# Tuning a nanobody against YchJ

The surface of a small protein often sets oily side chains beside charged ones, and a binder has to cover the first without cutting the second off from water or a polar partner. That was the problem posed by UPF0225 protein YchJ from Methylophaga frappieri, here possibly a single domain of it. All structures and binding outcomes below were predicted by a model, and none was measured in the laboratory.

Target sequence: MATQLMRARYSAFTLGKIDFLLQTLHPDKRQPDDREHLETICATTTWLGLTILANTQQTDTASVEFVAFYDDSPLGQLHERSQFTYETGLWFYRDGLILPPVSLPRNAVCLCGSGLKFKRCHGR

Starting nanobody: QVQLVESGGGLVQAGGSLRLSCAASGFIGRILIMHWYRQAPGKEREWVAAIRSSGGSTHYADSVKGRFTISRDNAKNTVYLQMNSLKPEDTAVYYCNVYSLKNPDRLGEYWGQGTQVTVSS

Predicted structure:
């Protein structure tokens, strides 16, 4: 399913698994300098968590809206609605629309997985 | 619309100081790396300094190390170049350069129009 691919690609970003990211990018969206871009993104970003906000799936297409958080001050967010296609038994990521940041409650548990409330972790 | 606007250039005596600013606007995606470059008349554009968004690490060309300081204000989405102990060889047009996230897999590169710095002897 497309949400499973989205989660796997998020994990690949956190672990710097560039080959997986290249392989799961749809061939029509690949460019010669993709590796350099992905390496730079992974090298400059410490990801803190992923939350899937919405998922719409048809037979051969899917849209997944998510927010991914990264370590920055103030707390970094990548809020995106991503497009996926199912072809030859495999899901591929195509592209996405970057959306404005979501609001976070101060007293909620921080999304970094520390167990701390947001106000005591990435919300201070 | 994405814009990078440099300011703070001008004429200064050798040994003097200037502070350049680059205000970034219209970016929806994350700004990852901000640079300053310069180009003197008849020369190739050369890298001067860089600052990363995450972690805030800074890097400098050998020719400016110890004299120039790059910094940023995330709230204003602005990068600065504090230039001290200026020399005539620092005379150039200074350009702001930004890499920002265009989508999860790709960066966009953007350039400002430049600001002139002239250091008289």
């Amino acid at each position: 399913m497309a949400t499973q691919l989205m989660r796997a690609r998020y994990s690949a970003f956190t672990l710097g698994k560039i080959d997986f990211l290249l392989q799961t990018l749809h061939p029509d969206k690949r460019q010669p300098d993709d590796r350099e871009h992905l390496e730079t993104i992974c090298a400059t970003t410490t990801w803190l968590g992923l939350t899937i906000l919405a998922n719409t799936q048809q037979t051969d297409t899917a849209s997944v809206e998510f927010v991914a958080f990264y370590d920055d001050s103030p707390l970094g967010q990548l809020h995106e609605r991503s497009q996926f296609t199912y072809e030859t038994g495999l899901w591929f990521y195509r592209d996405g629309l970057i959306l404005p940041p979501v609001s976070l409650p101060r007293n909620a548990v921080c999304l970094c997985g520390s167990g701390l409330k947001f106000k005591r972790c990435h919300g201070r | 619309q994405v814009q990078l606007v440099e300011s703070g250039g001008g004429l200064v005596q050798a040994g003097g100081s200037l502070r350049l600013s680059c205000a970034a606007s219209g970016f929806i995606g994350r700004i990852l790396i901000m640079h300053w470059y310069r180009q003197a008349p008849g020369k190739e554009r050369e890298w001067v300094a860089a600052i990363r968004s995450s972690g805030g690490s800074t890097h400098y060309a050998d020719s400016v190390k110890g004299r120039f300081t790059i910094s940023r204000d995330n709230a204003k989405n602005t990068v600065y170049l504090q230039m001290n102990s200026l020399k005539p060889e620092d005379t150039a047009v200074y350009y702001c350069n930004v890499y920002s996230l265009k989508n999860p897999d790709r960066l966009g590169e953007y350039w400002g129009q430049g600001t002139q710095v002239t250091v008289s002897s």

Residues are numbered sequentially along each chain, not by an antibody scheme. Every substitution was made in the nanobody, and each mutant was built on, and compared with, the best design so far.

## 1. L101S/R106Y

Leu101 and Arg106 lay in CDR3, with no known partners because the starting nanobody could not be placed reliably on the target. The mutant was predicted to bind more weakly and was dropped. Its placement was also uncertain, so contacts could not explain the loss.

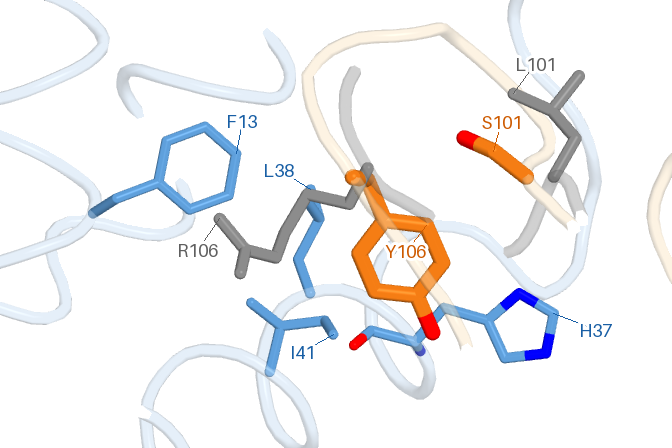
R106Y/L101S near target His37, Leu38 and Ile41, with the old binder laid onto the new pose; old side chains are gray, new ones orange and target residues blue. In every panel, a dashed line is a polar contact in that particular model; the description keeps to bonds found in a majority of the models.

## 2. P104I

Pro104, also in CDR3, likewise had no defined partners. Isoleucine was predicted to boost binding greatly, and this mutant became the best design so far.

The nanobody now settled into place, with Ile104 nestled among the target's Phe13, Phe66, Leu78, Glu80 and Tyr93 and its backbone hydrogen-bonded to Glu80. Isoleucine probably suited this largely hydrophobic pocket between helix and strands, while also supplying the backbone NH that proline lacks.

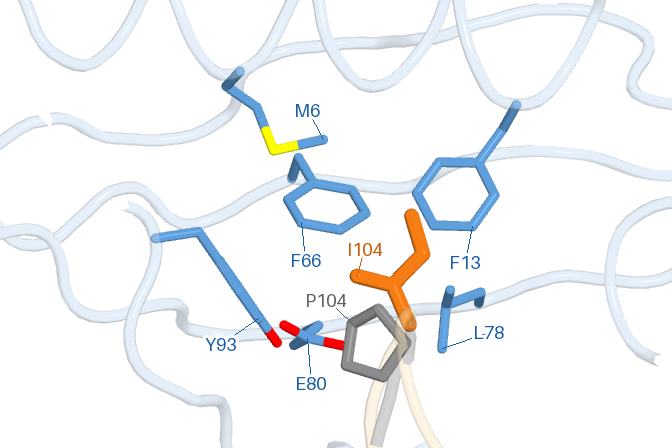
P104I among target Phe13, Phe66, Leu78, Glu80 and Tyr93.

## 3. S53R

Ser53 in CDR2 only grazed the target's Asp72. With arginine, predicted binding was about the same, and serine stayed. Arg53 and the nanobody's Arg30 both formed salt bridges to Asp72, but its Leu101 left target Leu78. Salt bridges on a loop may gain little when water already serves the charges well.

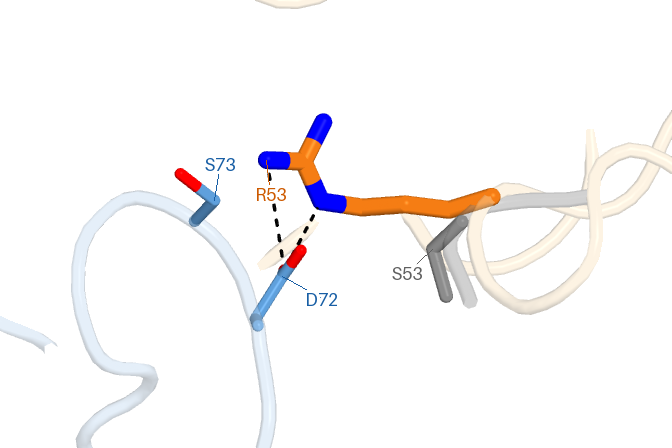
S53R beside target Asp72 and Ser73.

## 4. L32Q/I104Y

Leu32 in CDR1 rested on the target's Ile41, and Ile104 occupied the pocket. The predicted effect was strongly negative, and the pair was rejected. No dependable pose remained. Glutamine may have spoiled a nonpolar contact, or tyrosine may have been too bulky, but the two effects could not be separated.

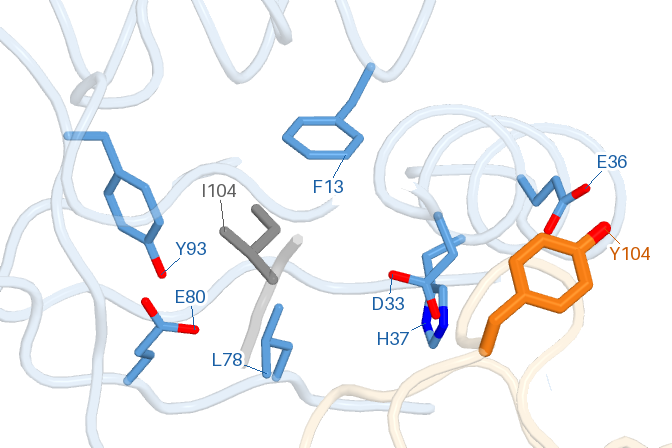
I104Y laid onto the earlier design's pose, near target Phe13, Leu78, Glu80 and Tyr93.

## 5. I33P

Ile33 in CDR1 brushed the target's Thr40. Proline was computed to be unfavorable and was not kept. It made no lasting contact, and its neighbor Leu32 lost hold of target Ile41, suggesting that the rigid ring had reshaped the loop.

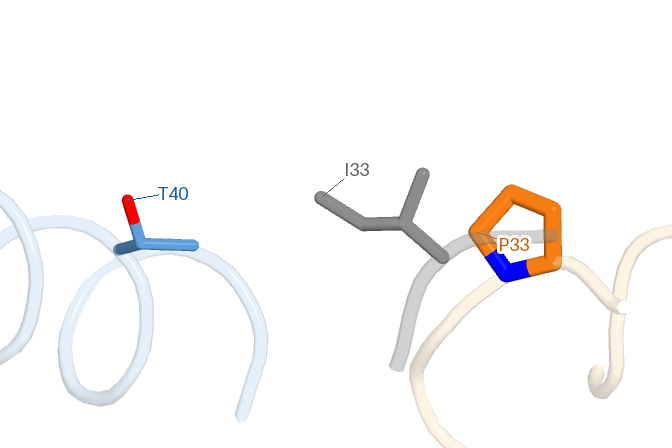
I33P near target Thr40.

## 6. L107R

Leu107 in CDR3 lay against the target's Thr40 and Ile41, with a backbone hydrogen bond to His37. The substitution was predicted to diminish binding, so leucine remained. Arg107 merely leaned on His37, without the hydrogen bond, and the nanobody's Arg106 stopped resting against target Gln31. This stretch of helix seemed to prefer a nonpolar side chain.

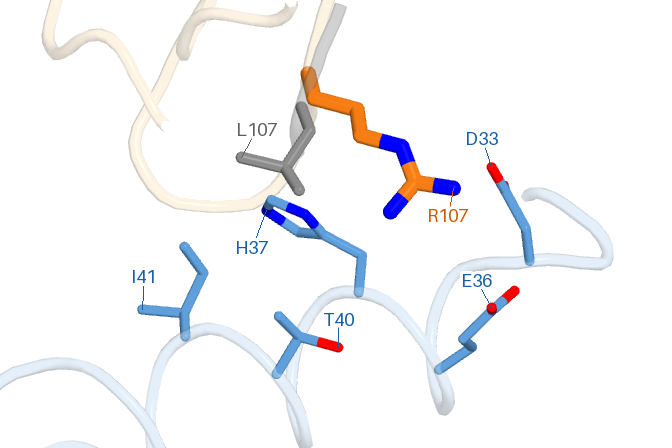
L107R beside target His37, Thr40 and Ile41.

## 7. N103H/I104V

Asn103 in CDR3 sat against the target's Gly96, next to Ile104 in the pocket. This mutant was predicted to bind more weakly and was set aside. Yet His103 added a hydrogen bond to target Tyr93 and contact with Asp95, while Val104 kept all of isoleucine's partners. The smaller valine may have filled the pocket less well, though histidine could also have been responsible.

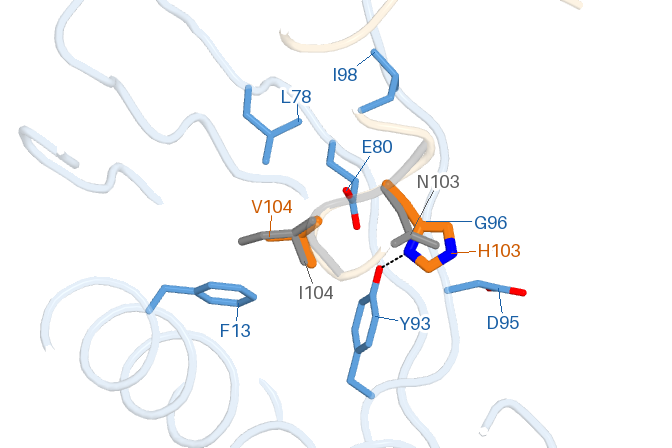
I104V/N103H near target Phe13, Leu78, Tyr93, Asp95 and Gly96.

## 8. L101I

Leu101 touched the target's Ile41 and Leu78. Its isomer was computed to be about neutral and was not adopted. Ile101 held on to Ile41 and traded Leu78 for target Ile98, so one hydrophobic contact apparently stood in for another.

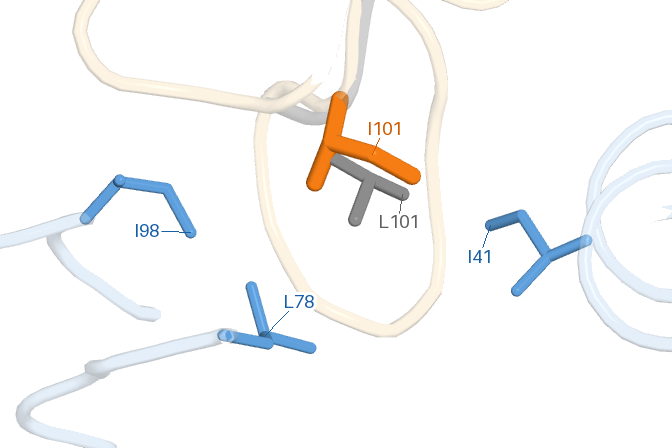
L101I among target Ile41, Leu78 and Ile98.

## 9. R30K

Arg30 in CDR1 lay along the target's Tyr70 and hydrogen-bonded to Thr45 and the backbone of Thr44. Lysine left predicted binding essentially unchanged, and arginine was retained. Lys30 reproduced these interactions, as another long, basic side chain plausibly would. The nanobody's Leu32 also reached target Thr40 and Thr44, to no evident benefit.

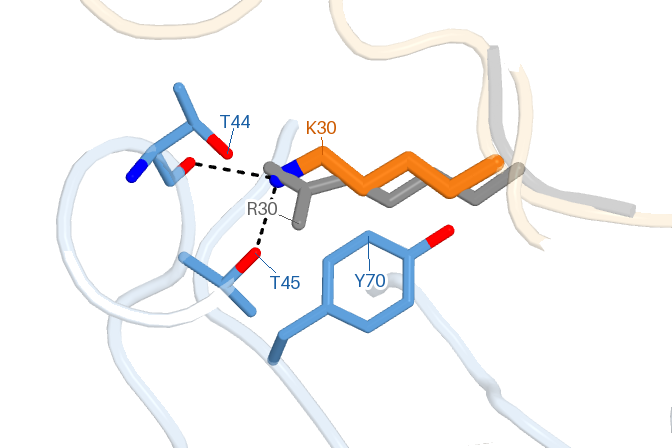
R30K beside target Thr44, Thr45 and Tyr70.

## 10. F27V/I104N

Phe27 in CDR1 had no persistent target contact, whereas Ile104 sat in the pocket. The predicted effect was negative, and neither substitution went forward. Val27 still had no partner. Asn104 hydrogen-bonded to the target's Arg9, Glu80 and Tyr93 but lost Phe66 and Leu78. The polar bonds probably failed to repay the lost hydrophobic burial, although a cost from Val27 could not be excluded.

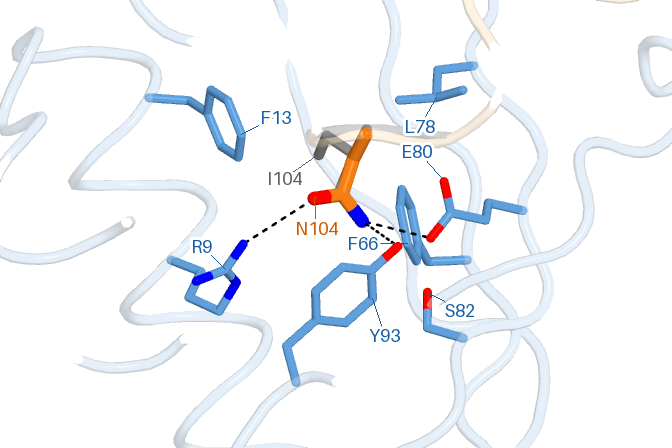
I104N among target Arg9, Phe13, Phe66, Leu78, Glu80 and Tyr93.

## 11. F27L

Phe27, with no stable partner on the target, was this time changed alone. Predicted binding hardly moved, and phenylalanine stayed. Leu27 did not engage the target either, consistent with a position that contributed little directly.

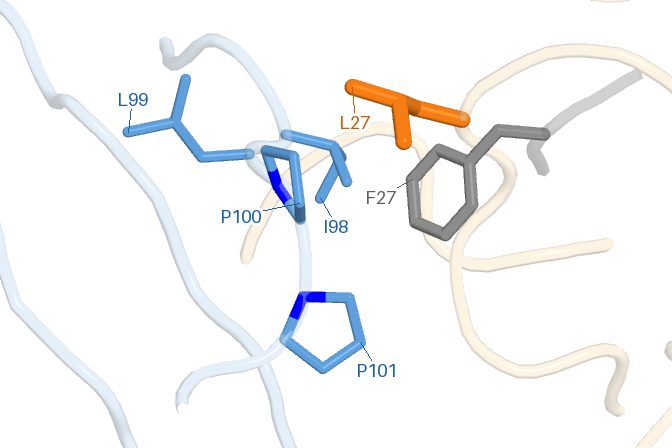
F27L near target Ile98, Leu99, Pro100 and Pro101.

## 12. N103P

Asn103, which touched the target's Gly96, was replaced by proline. The mutant was predicted to bind much more weakly and was discarded. It could no longer be positioned with confidence. Proline restricts the backbone, and here it may have prevented the loop from presenting Ile104 to its pocket.

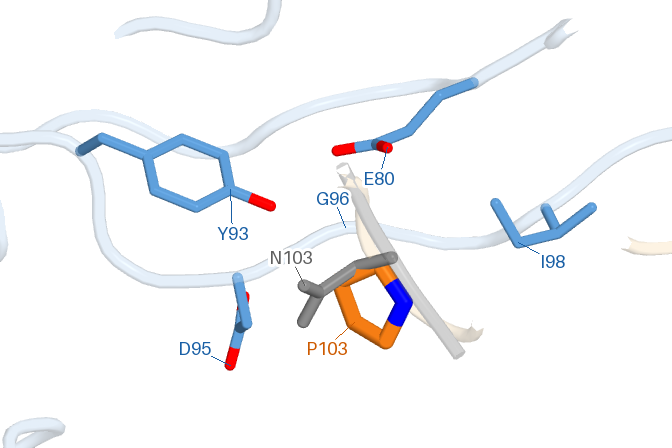
N103P near target Tyr93, Asp95 and Gly96.

## 13. S53G

Ser53, in marginal contact with the target's Asp72, lost its side chain. The predicted effect was negligible, and the best design so far stood. Gly53 made no regular contact. Since serine, arginine and glycine fared alike, little seemed to depend on this side chain.

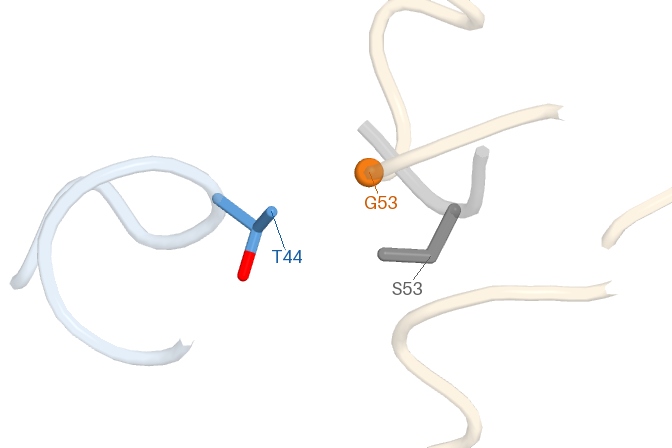
S53G near target Thr44.

## 14. R30L/N103L

Arg30 engaged the target's Thr44, Thr45 and Tyr70, while Asn103 met Gly96. Leucine at both positions was computed to be highly unfavorable and was rejected. The pose became unreliable. Leucine's side chain cannot form arginine's hydrogen bonds and might have fitted poorly at 103, but neither substitution was tested alone.

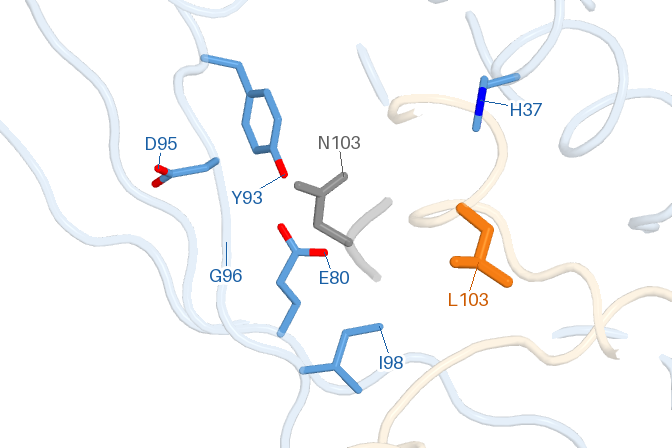
N103L laid onto the earlier design's pose, near target Tyr93, Asp95 and Gly96.

## 15. I104R

Ile104, surrounded by the target's Phe13, Phe66, Leu78, Glu80 and Tyr93, became arginine. This was predicted to diminish binding, so isoleucine remained. Arg104 kept the backbone hydrogen bond and reached target Trp47, but no longer fitted against Glu80 and Tyr93 and formed no salt bridge. Placing an unpaired charge among hydrophobic residues was the likely cost.

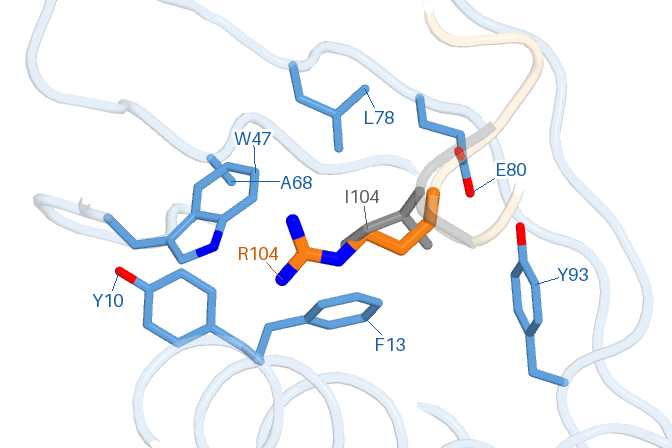
I104R among target Phe13, Trp47, Leu78, Glu80 and Tyr93.

## 16. I104R/R106H

The same pocket substitution was combined with one at Arg106, which formed salt bridges to the target's Asp33 and Asp34 and hydrogen bonds to Gln31 and His37. The predicted effect was severely negative, and the mutant was abandoned without a trustworthy pose. As I104R alone had cost less, R106H appeared to add harm in this background, probably because the shorter, mostly uncharged histidine could not maintain the salt bridges.

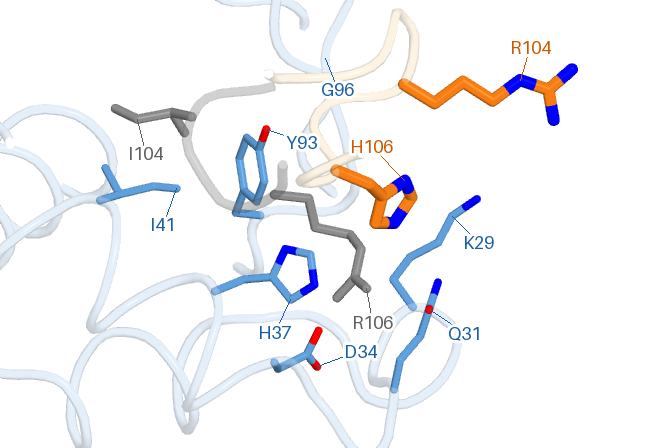
R106H/I104R laid onto the earlier design's pose, near target Gln31, Asp34, His37 and Tyr93.

## 17. I33L/G108D

Ile33 made only slight contact with the target's Thr40, and Gly108 in CDR3 had no consistent partner. The mutant was predicted to bind more tightly and became the best design so far.

Leu33 settled against target Thr44, while Asp108 had no steady contact. The nanobody's Leu32 gained target Tyr70, and its Ser54 met Thr45 and formed a backbone-to-backbone hydrogen bond with Thr44. Meanwhile, Arg30 gave up its hydrogen bonds to Thr44 and Thr45. A closer fit of CDR1 and CDR2 could explain the gain, but neither substitution could be credited alone.

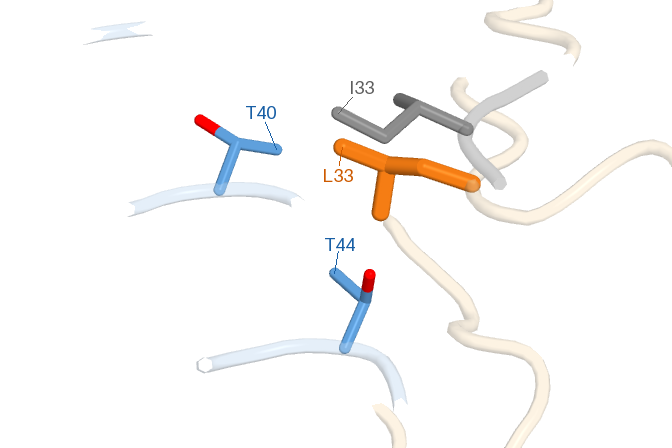
I33L beside target Thr40 and Thr44.

## What this target wants from a binder

The best design overall carried I33L/P104I/G108D. It was predicted to bind far more tightly than the starting nanobody, although its modelled interface was only moderately confident.

Final sequence: QVQLVESGGGLVQAGGSLRLSCAASGFIGRILLMHWYRQAPGKEREWVAAIRSSGGSTHYADSVKGRFTISRDNAKNTVYLQMNSLKPEDTAVYYCNVYSLKNIDRLDEYWGQGTQVTVSS

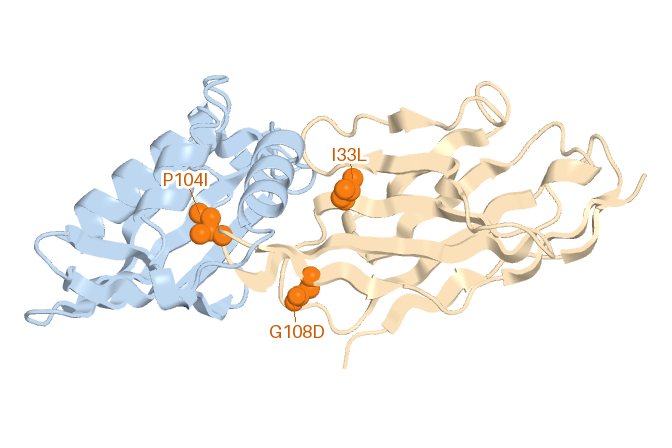
The whole final complex, with the target pale blue, the binder pale orange and the side chains that differ from the start as orange spheres.

The predictions favored a CDR3 anchored by isoleucine at 104, with its side chain in the pocket lined by target Phe13, Phe66, Leu78 and Tyr93 and its backbone bonded to Glu80. Around it, they favored arginine at 106 for target Asp33 and Asp34, leucine at 107 for Thr40 and Ile41, and leucine or isoleucine at 101. The nanobody's Asp105 paired with target Arg9 but was never varied.

In CDR1 and CDR2, the favored design set Leu32 and Leu33 against target Ile41, Tyr70 and Thr44, with Ser54 bonded to the backbone around Thr44 and Thr46. Position 30 accepted either arginine or lysine, and positions 27 and 53 tolerated the single substitutions tried.

The predictions argued against proline at 33, 103 or 104, and against arginine at 104 or 107. Less directly, since they came in pairs, they discouraged histidine at 106 and smaller, polar or aromatic residues at 104. Extra hydrogen bonds or salt bridges did not by themselves improve predicted binding, so the designs favored were those that kept the hydrophobic anchor and the loop shape around it.